# Designing a minibinder against a bacterial PIN domain protein

The target is a bacterial PIN domain protein: MKKMLVYVDASVVGGCDDVEFAKDSLALWRLFIEGRYVMVLSEHTLRELAGAPGQVRRRPMEVPQEHRVLLADNDEAHALAEAYLEHRIVGPGSRADCLHVALAVVSECDALVSWNFKHIVNLGRIRLFNAVSMEKGYRPIEIRSPKEMLPDEEEI

The starting design is a 74-residue minibinder: MLIKRFKLSDGSTASAAFLYMSPNGDDDDGDNTEGKVPLPLGVIATTRREILAVLSDPDLHQSMRDFAEEERRR

Predicted starting complex, target first:
């Protein structure tokens, strides 16, 4: 059975210690720990975490090394991120969000997971990101919140 | 941060990153590792094929654990 490659941005990591998002973020963390999903962290995610509290910065280390991978920064992803900005998917101050999407798309992750509803996880943005990605020759990617990655409640 | 190369089962090499951290997660200043432990941050990959190859290699992750254990004993 192929494991899903799941890219997380800094909002998901920080969500583990944010009262608003902790329940669903920690539930997703358990799935990474169990190996249900592979956690993909980019160097870009790590740079954003550098200013976070130590508790947040330690969260990725809770996932066994066999269930996580570090995604290198690369010029191809940066070029795609610039294409997202040129198409005005988000404002020029949101290049960091574009780079997260581009890294996930270029590395062919199965999903990008984020709590960033304003710039990433909303229908209009998802459609635009995937349209530009396909125009540039990439496959569309699933873009979801952590809550949407959790298994359904068991039915009685 | 420390980068170390490991040999994969197919004879190729992969780089892995380690972060030296105190128990409460604070980084050291610069390259000072006194009193810190190396924690494997992750194997470095770029493409899906590389990601899947490094994740499926049984020797790589044990070699990373062995390295971290040897560093801890110093």
């Amino acid at each position: 059975m192929k494991k899903m490659l799941v890219y997380v941005d800094a909002s998901v990591v920080g969500g583990c210690d944010d009262v608003e998002f902790a329940k669903d973020s920690l539930a997703l963390w358990r799935l990474f720990i169990e190996g249900r999903y592979v956690m993909v962290l980019s160097e870009h995610t790590l740079r954003e975490l550098a200013g976070a509290p130590g508790q947040v910065r330690r969260r990725p280390m809770e996932v066994p090394q066999e269930h996580r991978v570090l995604l290198a920064d690369n010029d191809e992803a940066h070029a795609l991120a610039e294409a997202y900005l040129e198409h005005r998917i988000v404002g020029p101050g949101s290049r960091a969000d574009c780079l997260h999407v581009a890294l996930a798309v270029v590395s062919e992750c199965d999903a990008l997971v984020s709590w960033n509803f304003k710039h990433i996880v909303n229908l209009g943005r998802i459609r635009l990101f995937n349209a530009v990605s396909m125009e540039k020759g990439y496959r569309p990617i699933e873009i979801r919140s952590p809550k949407e990655m959790l298994p359904d409640e068991e039915e009685i | 941060m420390l980068i170390k190369r490991f040999k994969l089962s197919d004879g190729s090499t992969a780089s892995a990153a380690f972060l030296y951290m105190s128990p409460n997660g604070d980084d050291d200043d610069g390259d000072n590792t006194e009193g810190k432990v190396p924690l494997p941050l992750g194997v470095i990959a770029t493409t899906r094929r590389e990601i899947l190859a490094v994740l499926s290699d049984p020797d790589l992750h044990q070699s990373m654990r062995d390295f971290a254990e040897e560093e801890r004993r110093r």

The site centers on a target strand running from R68 to L71, which pairs with the binder's third strand through backbone hydrogen bonds. The binder's first helix covers the target's hydrophobic L5, V38 and V69 and reaches S107, E108 and D110, while its second helix meets the target's Q65 and E66. All structures and binding effects described here come from computation, and none has been measured.

Each variant is built on and compared with the current lead, the best design up to that point.

Variant 1. The predicted verdict on G42A is an improvement. Binder position 42 lies in the third strand, where glycine only grazes the target's R68 and L70. Alanine packs against both and against V69 between them. Its methyl group probably fills a small gap, and it may also steady the strand, since glycine leaves a backbone unusually flexible. This variant becomes the current lead.

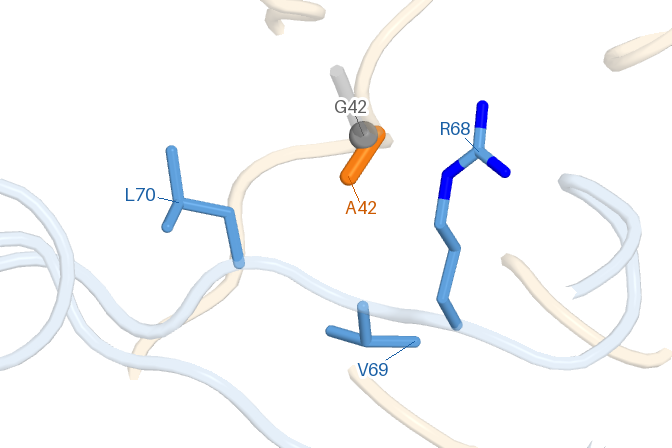
G42A beside target R68, V69 and L70, with the old side chain in gray, the new one in orange and target residues in blue. These views use one predicted model apiece and draw its polar contacts as dashes; the text counts only contacts that most of the models share.

Variant 2. With L55F, the binder's modelled grip on the target loosens. Leucine in the first helix rests on the target's V38 and V69. Phenylalanine keeps both and reaches target E66, while binder R65 stops packing against target Q65. The larger, flatter ring may fit this patch less comfortably despite its extra reach, and L55 stays.

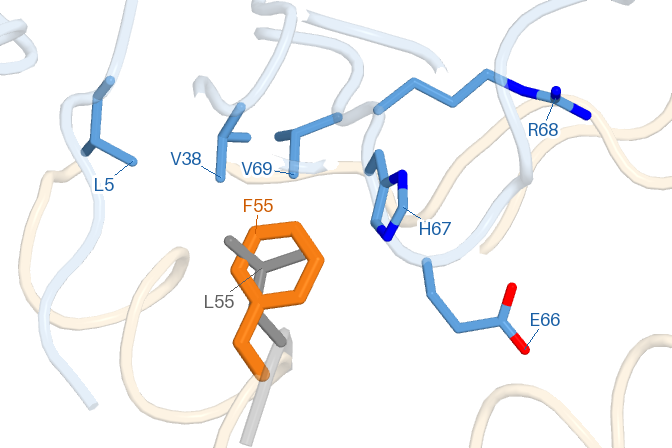
L55F among target L5, V38 and E66 through V69.

Variant 3. Checked computationally, D59G with H61Q looks like an upgrade. In the second helix, glutamine keeps histidine's packing on target Q65 and E66 and its backbone hydrogen bond to Q65, then adds another hydrogen bond to that residue. Binder M64 also replaces R65 in packing on target Q65. The added bond is a plausible cause, but loop position 59, which has no lasting target contact either way, could contribute through the binder's shape. Both mutations enter the current lead.

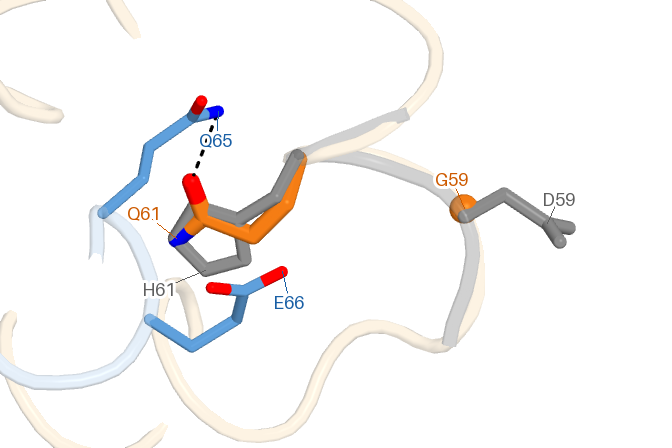
H61Q and D59G, shown with target Q65 and E66.

Variant 4. L19P with R48P is predicted to diminish affinity sharply. Binder R48, in the first helix, forms a salt bridge with target D110, hydrogen bonds to the backbone of S107 and E108, and packs on L5 and E108. Proline merely rests against S107 and E108. In the binder's second strand, L19P gives up a faint touch on target M61 and may disturb the fold. Either proline could be costly, and neither is kept.

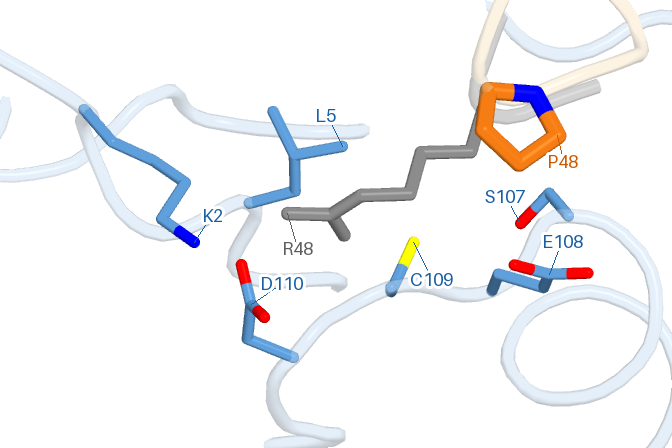
R48P with target K2, L5 and S107 through D110.

Variant 5. Consider V43I with R65I, a pair that badly hurts predicted binding. Isoleucine at strand position 43 keeps the backbone hydrogen bond with target L70 but loses valine's packing on V69. In the second helix, R65I removes a salt bridge to target E66 and a hydrogen bond to Q65, leaving a hydrophobic group that hardly reaches this polar loop. That is a reasonable suspect, though the two effects cannot be separated. The current lead stands.

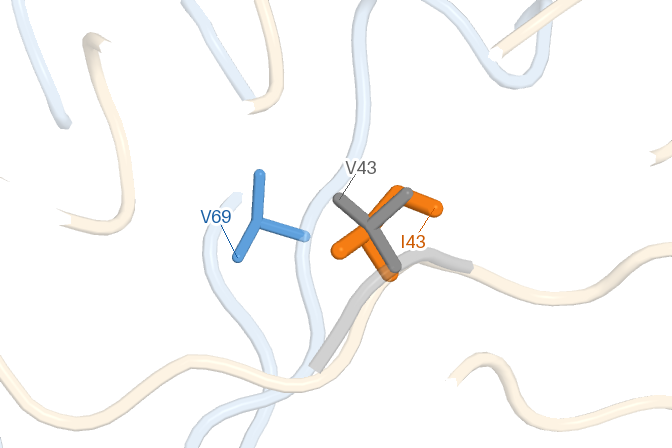
V43I next to target V69.

Variant 6. V43P comes out as a predicted improvement. Proline also gives up the packing on target V69, and binder R65 loses its hydrogen bond to target Q65, so the contacts do not explain the gain. The backbone hydrogen bond with target L70 survives, which is possible because proline can still accept one through its carbonyl. Its ring may hold the strand in a shape suited to pairing. This is now the current lead.

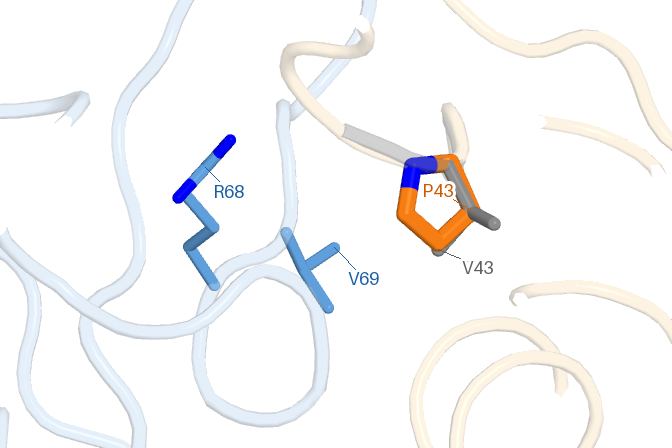
V43P alongside target R68 and V69.

Variant 7. With A42F and R48F together, the computed grip loosens greatly. Binder F42 still contacts target R68 and L70 but trades V69 for the target's L41 and M61, perhaps because the ring cannot sit where the methyl did. Binder F48 retains the packing on target L5 and E108 and the backbone bond with S107, but loses the D110 salt bridge and the hydrogen bond to E108. Crowding and lost polar contacts may both matter, and the pair is dropped.

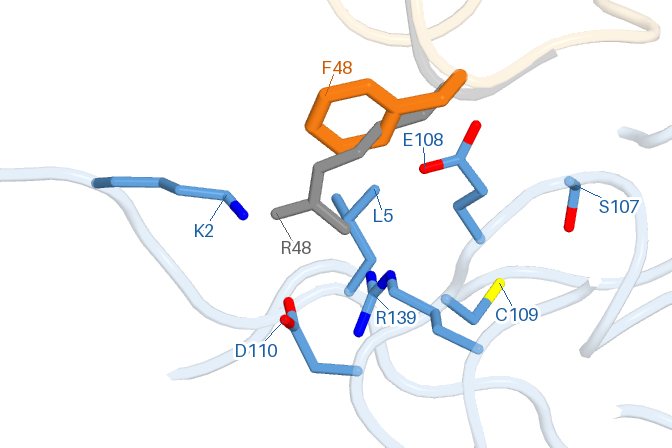
R48F with target K2, L5, S107 through D110, and R139.

Variant 8. In the model, D27Y looks like a wash. Aspartate in this binder loop forms a salt bridge with target R57, whereas tyrosine packs against it. Neighboring binder D26 takes over the salt bridge, and at target R58 a backbone hydrogen bond from binder N24 replaces packing by M21. The acidic loop seems able to compensate, and the current lead keeps D27.

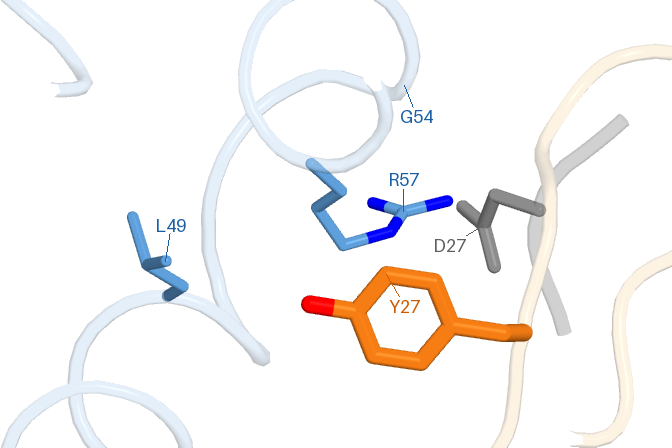
D27Y near target L49, G54 and R57.

Variant 9. A42G is expected to weaken affinity severely. Restoring glycine reduces the packing on target R68, V69 and L70 to a light brush with R68 and L70. Other contacts shift too: some form, but binder I51 leaves target L71, L55 leaves target V69, and M64 leaves target Q65. This single mutation suggests that one methyl group helps seat both helices as well as the strand. Alanine stays.

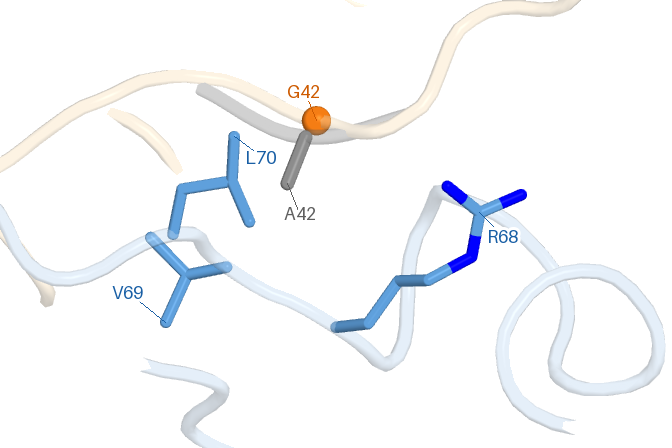
A42G opposite target R68, V69 and L70.

Variant 10. Take I44M, which makes little difference to predicted binding. Isoleucine in the third strand lies against target L70 and A72. Methionine covers both and extends to target E43, while elsewhere binder D27 loses its salt bridge and R65 regains a hydrogen bond to target Q65. A flexible hydrophobic chain appears to serve about as well as a branched one, so the current lead is unchanged.

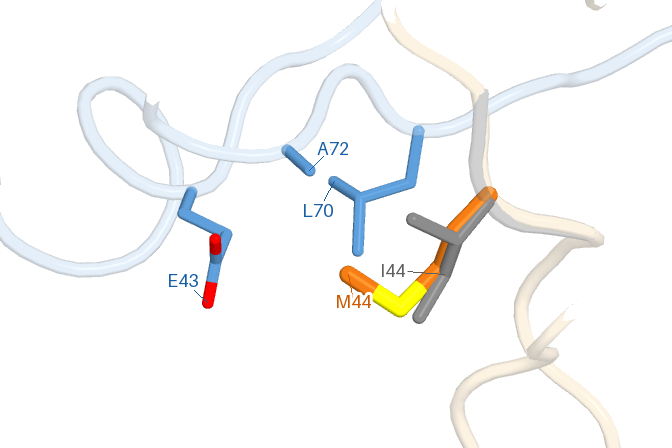
I44M with target E43, L70 and A72.

Variant 11. For M21F with L41W, the computed result is a setback. The binder's L41 packs on target L46, and tryptophan spreads onto the target's own L41, P60, M61 and L70 as well. Meanwhile, M21F in the second strand loses contact with target R58, and binder I51 and M64 lose packing on target L71 and Q65, respectively. The bulky indole may shift the binder, or the loss at position 21 may outweigh any gain. Neither mutation is retained.

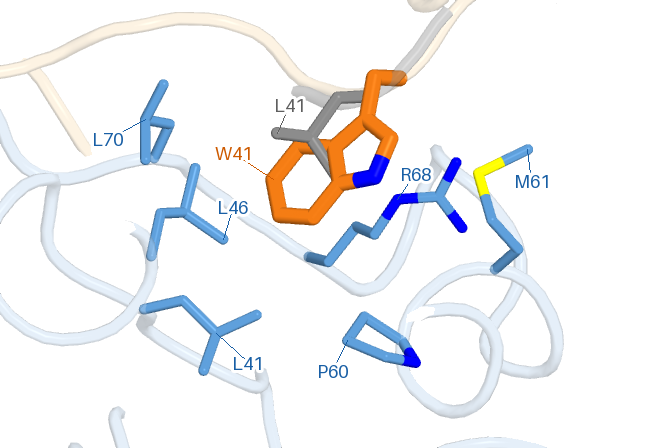
Binder L41W among target L41, L46, P60, M61, R68 and L70.

Variant 12. With V37T and Q61H, the predicted grip slackens dramatically. Binder V37, in the third strand, has no lasting target contact, while Q61 hydrogen bonds to target Q65 and packs on Q65 and E66. The variant cannot be placed reliably on the target, so its new contacts are unknown. Histidine was accommodated in the starting design, which cautions against blaming it alone, and threonine might affect the binder's fold. Both are set aside.

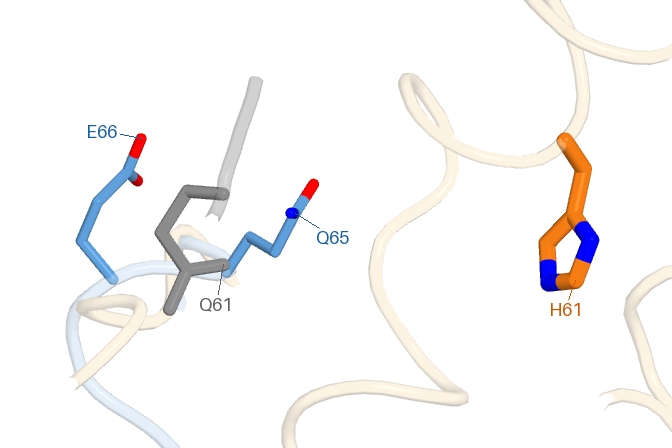
Q61H near target Q65 and E66, with the variant overlaid on the current lead's pose.

Variant 13. On computation, I44A looks like a downgrade. Where isoleucine packs against target L70 and A72, alanine scarcely reaches L70 and misses A72. A methyl group is apparently too short to cover this hydrophobic patch, even though it suits position 42 on the same binder strand. I44 remains.

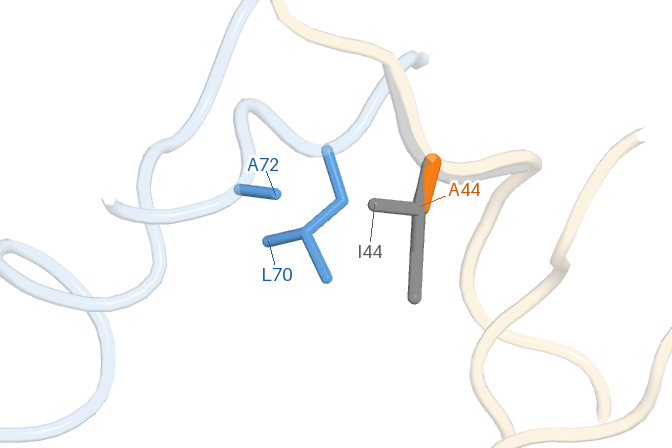
I44A facing target L70 and A72.

Variant 14. P23D seems to leave predicted affinity intact. Neither proline nor aspartate at this binder loop position makes a persistent contact with the target. Exchanging a rigid ring for a negative charge probably matters little without a partner nearby, and the current lead keeps its proline.

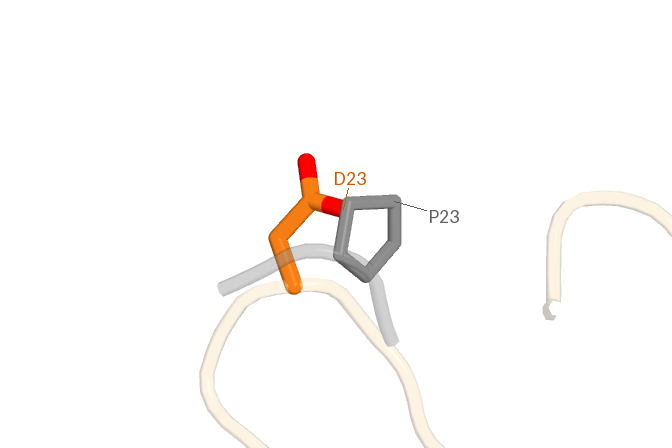
P23D, with no target residue close enough to draw.

Variant 15. Now for I44V, which leaves modelled binding about the same. Valine is one carbon smaller and keeps the packing on target A72 while letting go of L70. The salt bridge between binder D27 and target R57 also lapses. Unlike alanine, valine seems to retain enough bulk, and its branched shape suits a strand. The current lead stays as it is.

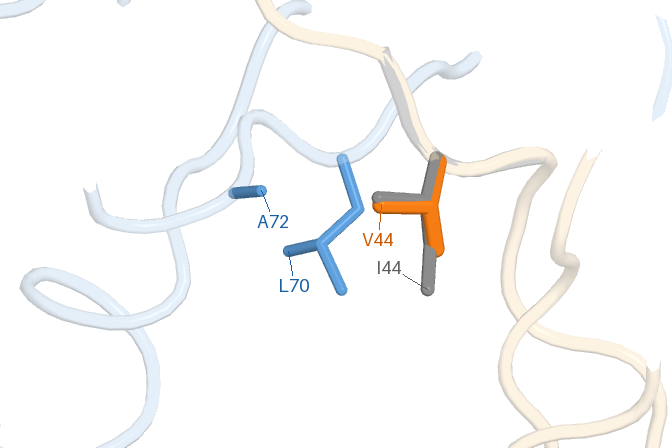
I44V beside target L70 and A72.

Variant 16. D27E with P40L amounts to a predicted setback. Glutamate preserves the binder loop's charge but not its salt bridge to target R57. In the third strand, leucine keeps proline's packing on target Q65 and backbone hydrogen bond to R68. However, binder Q61 and M64 stop packing on target Q65 as R65 moves against it, and binder L55 leaves target V69. Since neutral variants also lose the salt bridge, the altered packing seems the likelier cause. The pair is not adopted.

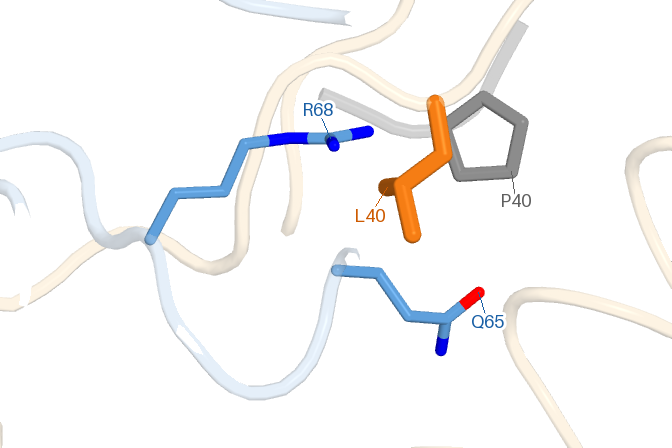
P40L with target Q65 and R68.

Variant 17. With A42G and I44L, the expected grip becomes far looser. Leucine maintains the packing on target L70 and A72 and adds E43, much as methionine did. Glycine loses alanine's contacts along the target strand, apart from a glancing one with R68. A42G alone caused a large predicted loss, so it probably dominates here too, and neither mutation is kept.

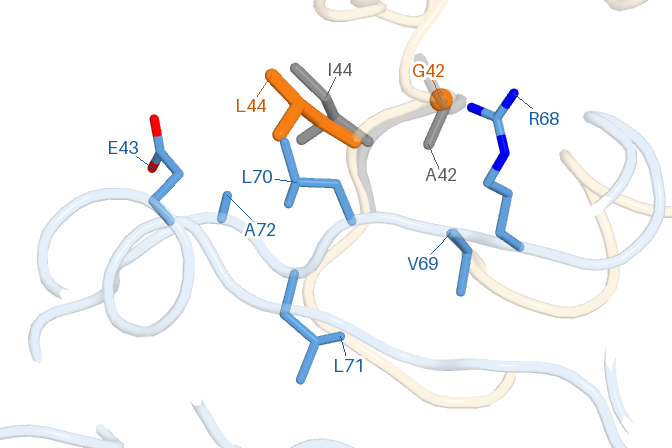
I44L and A42G with target E43 and R68 through A72.

The best design overall is variant 6, which carries G42A, V43P, D59G and H61Q. It is predicted to bind far better than the start, with a confidently modelled interface.

Its sequence is: MLIKRFKLSDGSTASAAFLYMSPNGDDDDGDNTEGKVPLPLAPIATTRREILAVLSDPGLQQSMRDFAEEERRR

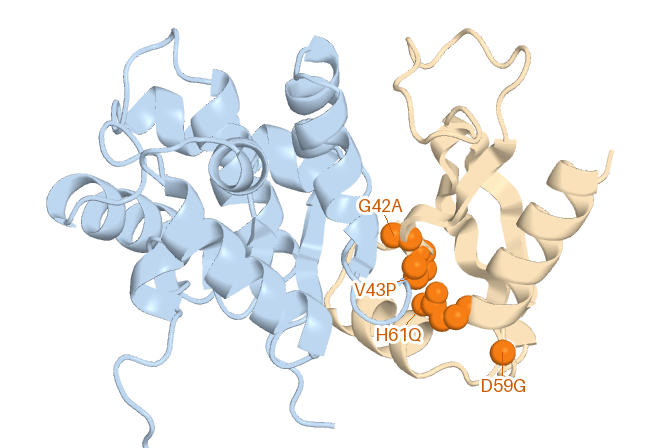
The final complex, with the target in pale blue, the binder in pale orange and side chains that differ from the start as orange spheres.

For this target, the predictions favor a binder strand, positions 40 to 45, paired along target R68 to A72. Alanine is preferred at binder position 42, where glycine is costly and phenylalanine, tried only in a pair, also fares poorly. Proline suits position 43. Position 44 needs a hydrophobic side chain larger than alanine, with isoleucine, valine and methionine about equal.

Around that strand, the models favor leucine over phenylalanine at binder position 55, against target V38 and V69. They also favor polar partners for the target's loops: binder R48 for D110 and the nearby backbone, binder Q61 for Q65, and binder R65 for E66, although the evidence for these three comes from paired mutations. Binder loop positions 23 and 27 look more forgiving. The changes to avoid are stripping side chains from the paired strand, replacing the two arginines with nonpolar residues, and adding large aromatic rings to the core of the interface simply to touch more of the target.